# Reading the mutations of a minibinder against an acyl-CoA thioesterase

The target is an acyl-CoA thioesterase from Alcanivoracaceae, possibly a single domain of the enzyme.

Target sequence: MLTHTINPRFCDTDALGHINNTVMPVWFLEAREPILRLFNPDMDLQRGGIALVRTEIDYLGETRFGSPVTITTTVRRLGNSSFVLCHRLSQDGRDTARSLATLVNFDPVQRRAVPIPDTVRTALMKHYENGVTGGHSGHEEPPPDMPQT

The starting binder has 92 residues: SLDDQVWSVVENSKDKKELFRGLARFAKRNGLTVQKEPDSILIRDGDEVIGQFQFDSKNRLQKFVFQSDGYIVSASVNLSGKIVNKKRVKAQ

Predicted structure:
């Protein structure tokens, strides 16, 4: 399980002092970076190779300015070329948002999905969510391989 | 070794049901657990996933990886059910 901490910025607040819901996707992207580095350690943008093909966000409560937020990242599913990450946002010990992100290992030169390398696969396996997570563990369909564009 | 036991289970299993039962017995003997998913079987050491066996839409084994003792063992399975592309590499 990966953990990332963010101090909310005042500029991210709405008029009611709550963090704007448009901010969370950016925070989840920040939390995802260590996973992206498994495929591209140098973050060489010309190499490319991971496509975000679906994101789902549940807003579970209000997030406020003035306290740090924590994002945990786990691997929900691990397919041949695709995988699903679960990001959980919490503040003051209370979950405020949760995201499922579906990503595909993608060769940008050949413009097709490619298998996750074995070394990256075993690294992702270390962050697999445990078998006692609520409702969705072991019951979701595997993510489809991304079709070539 | 654990790797040799995994190879033996895979080679002696004709379908997903036999593979799951063989892996379950292997896991129990070694203090490990198995978790069944729609298109894979996972091997866990406590909360850590240390093996994944991937299946196609017809429940045929396509490939697997298993990590033990600082090594990653992996292989593919061809359409005839034969294990091909066996690898053993040091983890890291």
């Amino acid at each position: 399980m990966l953990t990332h901490t963010i101090n909310p910025r005042f500029c991210d607040t709405d008029a009611l002092g709550h963090i704007n819901n448009t901010v969370m996707p950016v925070w989840f992207l920040e939390a995802r970076e260590p996973i992206l580095r498994l495929f591209n350690p140098d973050m060489d943008l010309q190499r490319g190779g991971i496509a975000l093909v679906r994101t789902e966000i549940d807003y579970l409560g209000e997030t406020r300015f003035g306290s740090p937020v924590t994002i945990t990242t786990t691997v929900r599913r691990l397919g041949n070329s695709s995988f699903v990450l679960c990001h959980r946002l919490s503040q003051d010990g209370r979950d405020t948002a949760r995201s499922l992100a579906t990503l595909v290992n993608f060769d940008p030169v050949q413009r097709r999905a490619v298998p996750i390398p074995d070394t990256v696969r075993t690294a992702l396996m270390k962050h697999y969510e445990n078998g006692v997570t609520g409702g969705h563990s072991g019951h979701e369909e595997p993510p489809p391989d991304m079709p070539q564009t | 070794s654990l790797d040799d036991q995994v190879w033996s289970v895979v080679e002696n299993s004709k379908d997903k049901k036999e593979l799951f039962r063989g892996l379950a017995r292997f896991a129990k003997r070694n203090g490990l657990t198995v978790q069944k998913e729609p298109d894979s079987i996972l091997i866990r050491d406590g909360d850590e996933v240390i093996g994944q066996f991937q299946f196609d839409s017809k429940n045929r084994l396509q490939k697997f990886v298993f990590q033990s003792d600082g090594y990653i063992v992996s292989a593919s399975v061809n359409l005839s059910g034969k294990i091909v592309n066996k690898k053993r590499v040091k983890a890291q």

The target site comprises a helix (D118, T119, R121, T122, M125), a strand (R76 to L78) and loops (G79, N80, Y128 to G131, P143). All structures and outcomes here are computed, and none is measured.

Each mutant is built on and compared with the reference, the best design so far. Residues cited with numbers up to 74 are the binder's, and higher numbers are the target's.

## I to L at position 50, K to F at 63, I to Q at 72

What follows from changing three strands at once?

Result: Predicted binding is greatly reduced. K63 sits near the like-charged R121, whereas F63 lies against it. Q72 hydrogen-bonds to T122 but gives up the packing of I72 against T119 and T122, and position 50 stays marginal. The binder moves, and E37 loses its hydrogen bond to Y128. Lost nonpolar contact may contribute, but no mutation is isolated.

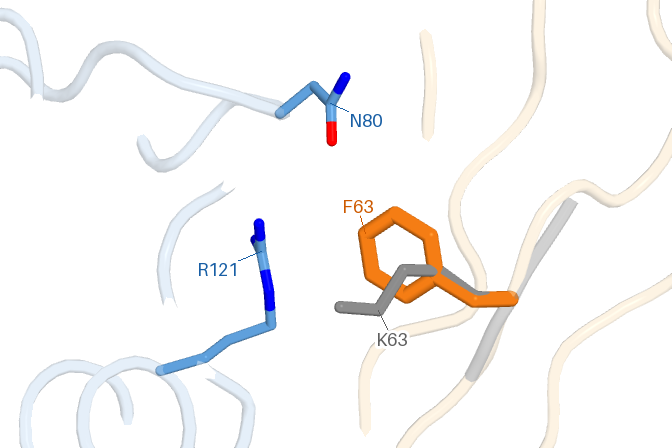
K to F at position 63 near N80 and R121, with the old binder laid onto the new pose, the old side chain gray, the new one orange and target residues blue. The close-ups each come from a single predicted structure, whose polar contacts are dashed; the text counts only contacts that most of the models share.

## Q to H at position 67

How does histidine fare on strand 4?

Result: The mutation is predicted to be neutral. Q67 only grazes T122 and K126, and H67 makes no lasting contact, so there is probably little to lose.

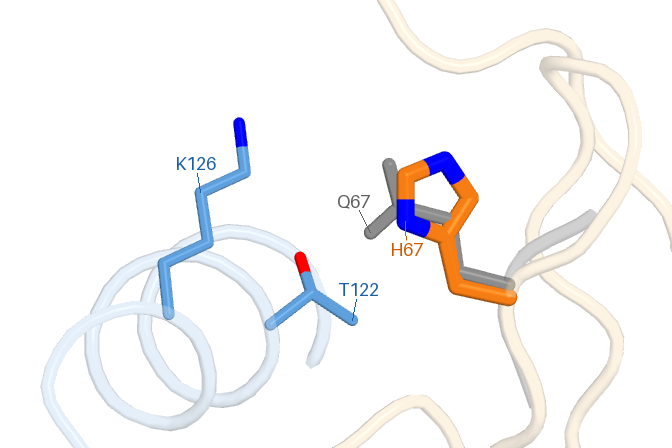
Q to H at position 67, with target T122 and K126.

## R to A at position 44, I to M at 50, Q to D at 54

What do these changes to strands 2 and 3 do?

Result: The predicted effect is strongly negative, and the complex cannot be modelled reliably. In the reference, R44 hydrogen-bonds to the E129 backbone and rests against N130, while I50 and Q54 hardly reach the target. Alanine cannot supply that bond, a plausible but unproven cause.

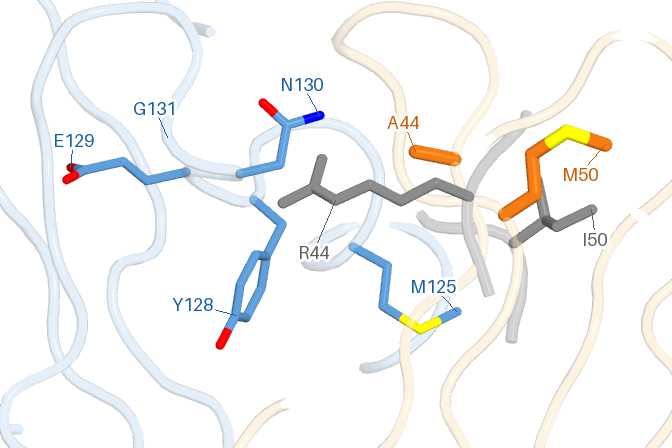
R to A at position 44 and I to M at 50, with target M125 and Y128 to G131.

## Q to M at position 54

What happens when methionine replaces this strand 3 amide?

Result: The modelled interaction gets stronger. Q54 only brushes G79, N80 and R121, whereas M54 settles against R121, whose long carbon chain probably suits a nonpolar partner. Q67 gains contact with T122, although V65 loses D118 and M125. This mutant becomes the reference.

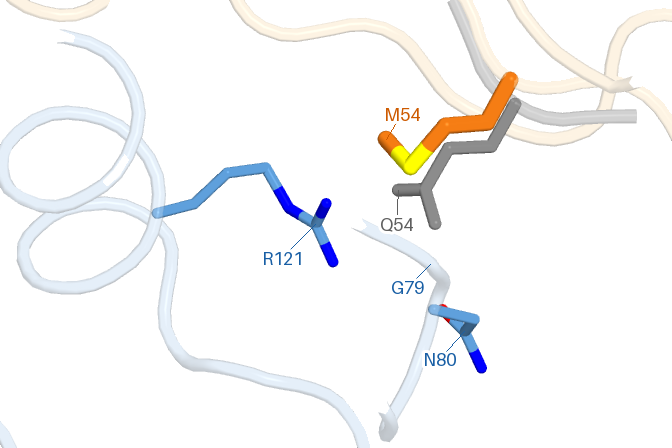
Q to M at position 54, with target G79, N80 and R121.

## D to F at position 47, I to A at 50, K to E at 63

How does a charge reversal fare alongside two other mutations?

Result: This mutant is predicted to bind much worse. In the current reference, K63 forms a salt bridge with D118. E63 cannot, and may instead repel the aspartate. In the loop, F47 loosens the contact with N130, while position 50 remains peripheral. The binder repositions, losing contacts from E48 to K126 and from Q67 to T122.

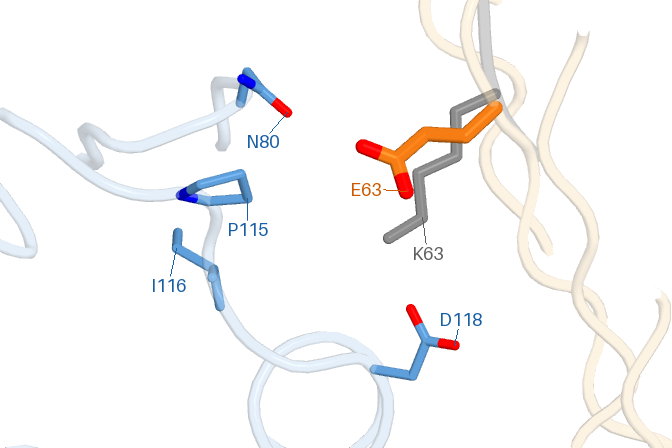
K to E at position 63, with target N80, P115, I116 and D118.

## M to L at position 54, F to L at 66, Q to I at 67

What do three aliphatic substitutions on strands 3 and 4 do?

Result: Predicted binding is improved. L54 lies against G79 and N80 instead of R121. I67 keeps touching T122 without glutamine's hydrogen bond, perhaps favoring the threonine methyl group. Position 66 stays off the target. V65 recovers D118 and M125, while E48 leaves K126. The credit cannot be divided, and all three mutations enter the reference.

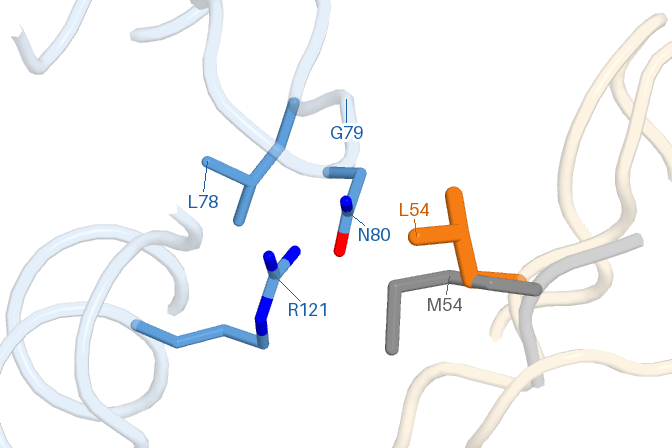
M to L at position 54, with target L78, G79, N80 and R121.

## I to L at position 41, K to R at 63, I to G at 67

What is the effect of lengthening one strand 4 side chain and removing another?

Result: The combination is predicted to be deleterious. R63 keeps the D118 salt bridge and adds a hydrogen bond to the I116 backbone, but G67 loses T122. Position 41 has no stable target contact either way. Glycine, which tends to destabilize strands, may outweigh the gains, including P38 meeting R77 and L54 meeting R121. The reference stands.

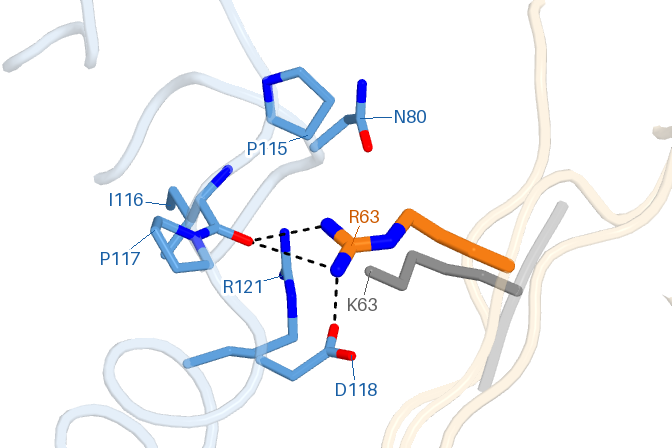
K to R at position 63, with target N80, P115 to D118 and R121.

## Q to S at position 35, L to Y at 42, Q to E at 52

How does the binder respond to one mutation in each of strands 1 to 3?

Result: The modelled interaction gets far weaker, with no dependable binding arrangement. In the reference, Q35 is marginal, L42 leans on Y128, and Q52 hydrogen-bonds to R121 and the L78 backbone. Tyrosine might crowd Y128, and glutamate lacks the amide's hydrogen-bond donor, but neither explanation can be confirmed.

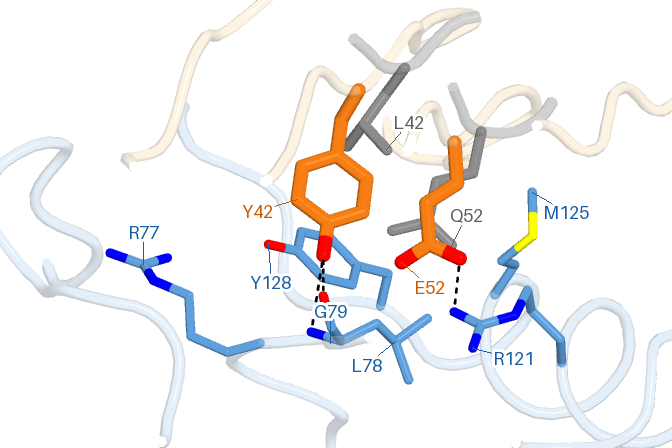
Q to E at position 52 and L to Y at 42, with target R77 to G79, R121, M125 and Y128.

## V to I at position 49

What does one extra carbon do on strand 3?

Result: The predicted effect is negative. Both residues contact M125 and Y128, but L54 now loses N80 and V65 loses M125. The fit may be tight enough that added bulk disturbs other contacts. Valine stays.

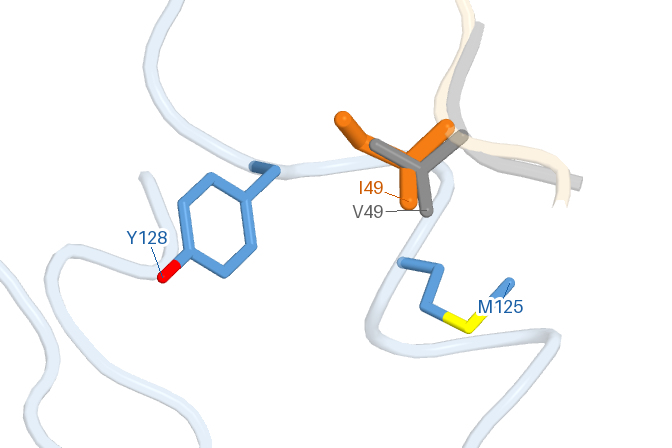
V to I at position 49, with target M125 and Y128.

## Q to W at position 62, K to R at 63, I to G at 67

How do the arginine and glycine behave with a nearby tryptophan?

Result: Predicted binding is essentially unchanged. Q62 skims N80, whereas W62 reaches D145, M146 and P147. R63 keeps the D118 salt bridge, and G67 scarcely meets T122. As the binder shifts, D56 hydrogen-bonds to N80 and L54 gains R121, while V65 loses M125. Gains and losses may cancel, and the reference is kept.

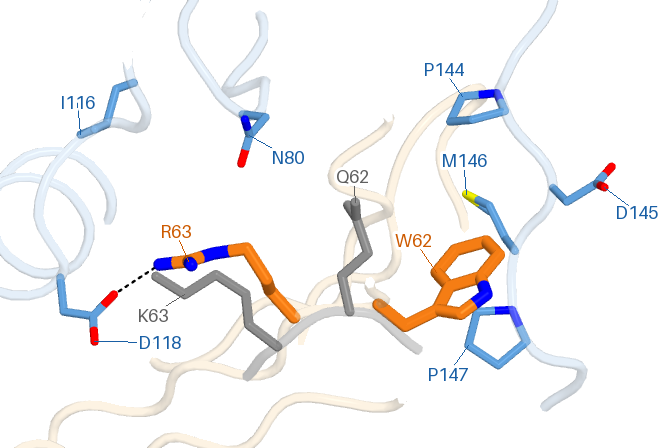
K to R at position 63 and Q to W at 62, with target N80, I116, D118 and P144 to P147.

## Q to E at position 35, P to I at 38, S to R at 74

What comes of two new charges and a loop substitution?

Result: The mutant is predicted to bind far worse. On strand 5, R74 replaces the serine's hydrogen bond to D118 with a salt bridge. I38 gains contact with P142, and E35 loses a faint touch on G131. These contacts do not explain so large a drop.

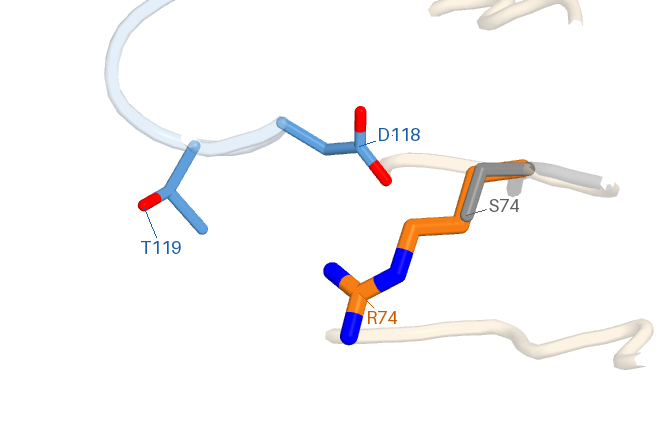
S to R at position 74, with target D118 and T119.

## E to D at position 37, Q to E at 52, I to V at 67

How do three conservative substitutions fare?

Result: The set is predicted to be strongly deleterious. On strand 1, the shorter D37 loses the hydrogen bond and packing with Y128. E52 forms a salt bridge with R121 and a hydrogen bond to Y128, but loses the bond to the L78 backbone. V67 still meets T122, while V65 loses D118 and M125. The new charge pair apparently does not offset these losses.

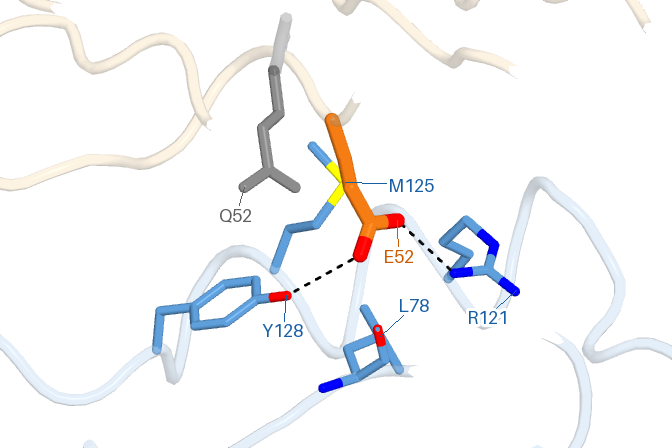
Q to E at position 52, with target L78, R121, M125 and Y128.

## Q to Y at position 35, D to S at 47, L to Y at 54

What do two tyrosines and a loop serine do?

Result: Predicted binding is sharply reduced. Y54 contacts N80 and R121, where leucine contacts G79 and N80. S47 loosens the contact with N130, and Y35 only skims the target. The ring at 54 may be too bulky, though the contacts give no clear cause.

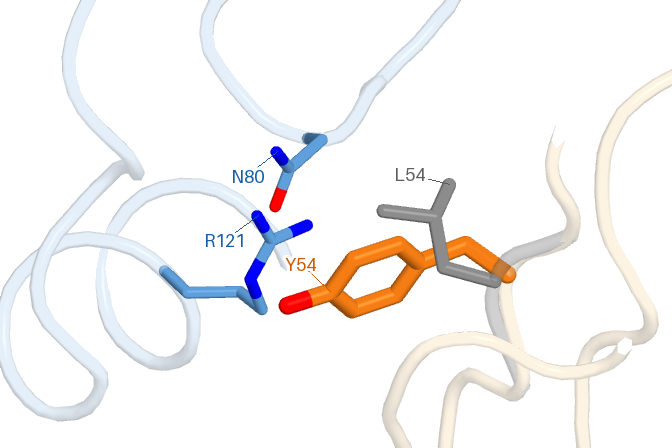
L to Y at position 54 near target N80 and R121, with the old binder laid onto the new pose.

## D to R at position 39, D to T at 47, Q to M at 52

What happens when methionine at 52 joins two loop mutations?

Result: The modelled interaction gets weaker. M52 nestles against L78, M125 and Y128 but forfeits the hydrogen bonds to L78 and R121, and V65 loses M125. T47 retains N130, and position 39 stays clear of the target. Nonpolar contact seems a poor substitute for the glutamine's bonds.

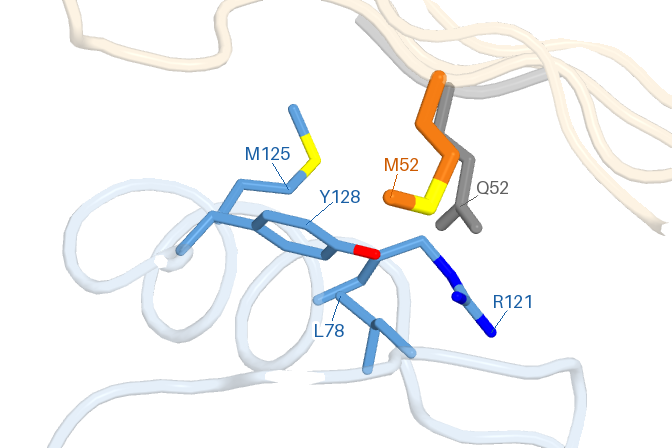
Q to M at position 52, with target L78, R121, M125 and Y128.

## A to I at position 27, D to Y at 39, K to R at 63

How does arginine at 63 fare with a helix mutation and a loop mutation?

Result: The predicted effect is positive. R63 keeps the D118 salt bridge without lysine's closeness to the like-charged R121. Y39 newly brushes P143, and position 27 stays off the target. The binder resettles, adding contacts from L54 to R121 and from I72 to D118, while V65 loses M125. Reduced repulsion may help, but arginine is never tested alone. All three mutations enter the reference.

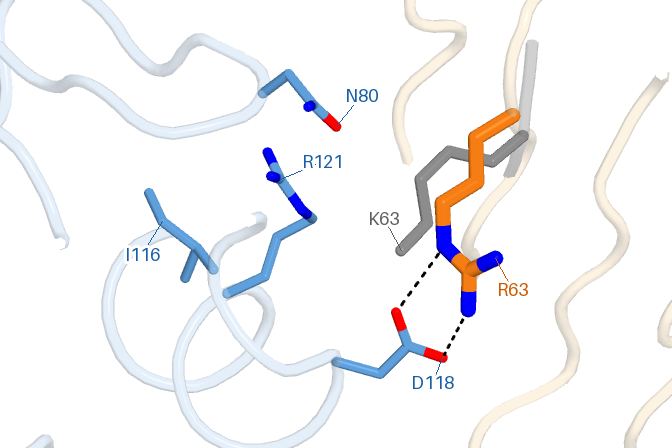
K to R at position 63, with target N80, I116, D118 and R121.

## G to Y at position 51

What does an aromatic ring do in place of this strand 3 glycine?

Result: Predicted binding is reduced. Like glycine, Y51 hardly contacts M125. The binder moves, L54 loses R121, and both V65 and I72 lose D118. The ring probably disturbs the fit while adding little of its own.

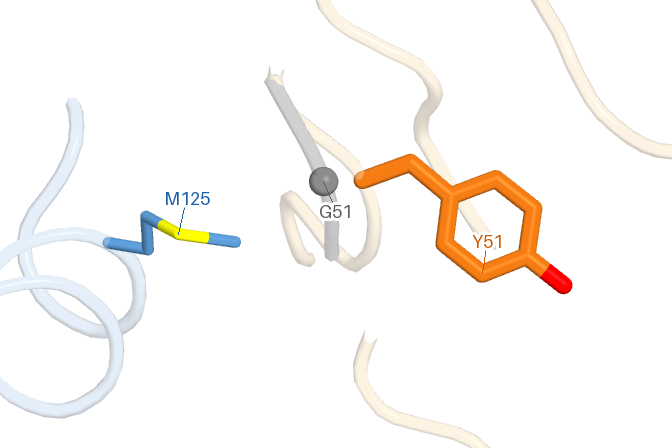
G to Y at position 51, with target M125.

## The best design and what the target favors

The best design is the last reference, predicted with a confident interface to bind far better than the start. It carries A to I at position 27, D to Y at 39, Q to L at 54, K to R at 63, F to L at 66 and Q to I at 67.

Final sequence: SLDDQVWSVVENSKDKKELFRGLARFIKRNGLTVQKEPYSILIRDGDEVIGQFLFDSKNRLQRFVLISDGYIVSASVNLSGKIVNKKRVKAQ

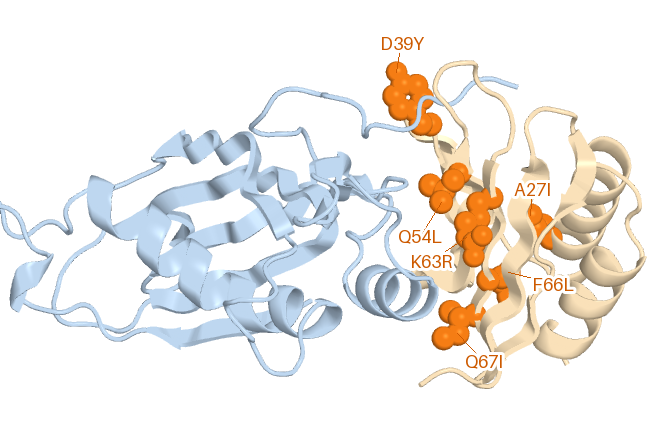
The final complex, with the target pale blue, the binder pale orange and side chains that differ from the start as orange spheres.

The predictions favor moderately sized nonpolar side chains across the binder's sheet: L42 against Y128, V49 against M125 and Y128, L54 against G79, N80 and R121, and V65, I67 and I72 along the target helix.

They also favor keeping specific polar partners. E37 pairs with R77 and Y128, R44 with the E129 backbone, and Q52 with R121 and the L78 backbone. D118 takes a positive charge from position 63 and a hydrogen bond from S74.

The clearest things to avoid are isoleucine at 49 and tyrosine at 51, each predicted to be deleterious alone. Combined mutations argue less firmly against shortening 37 or 44, replacing Q52, removing the positive charge at 63, or placing tyrosine at 54, glutamine at 72 or arginine at 74. A new salt bridge is no guarantee of better predicted binding.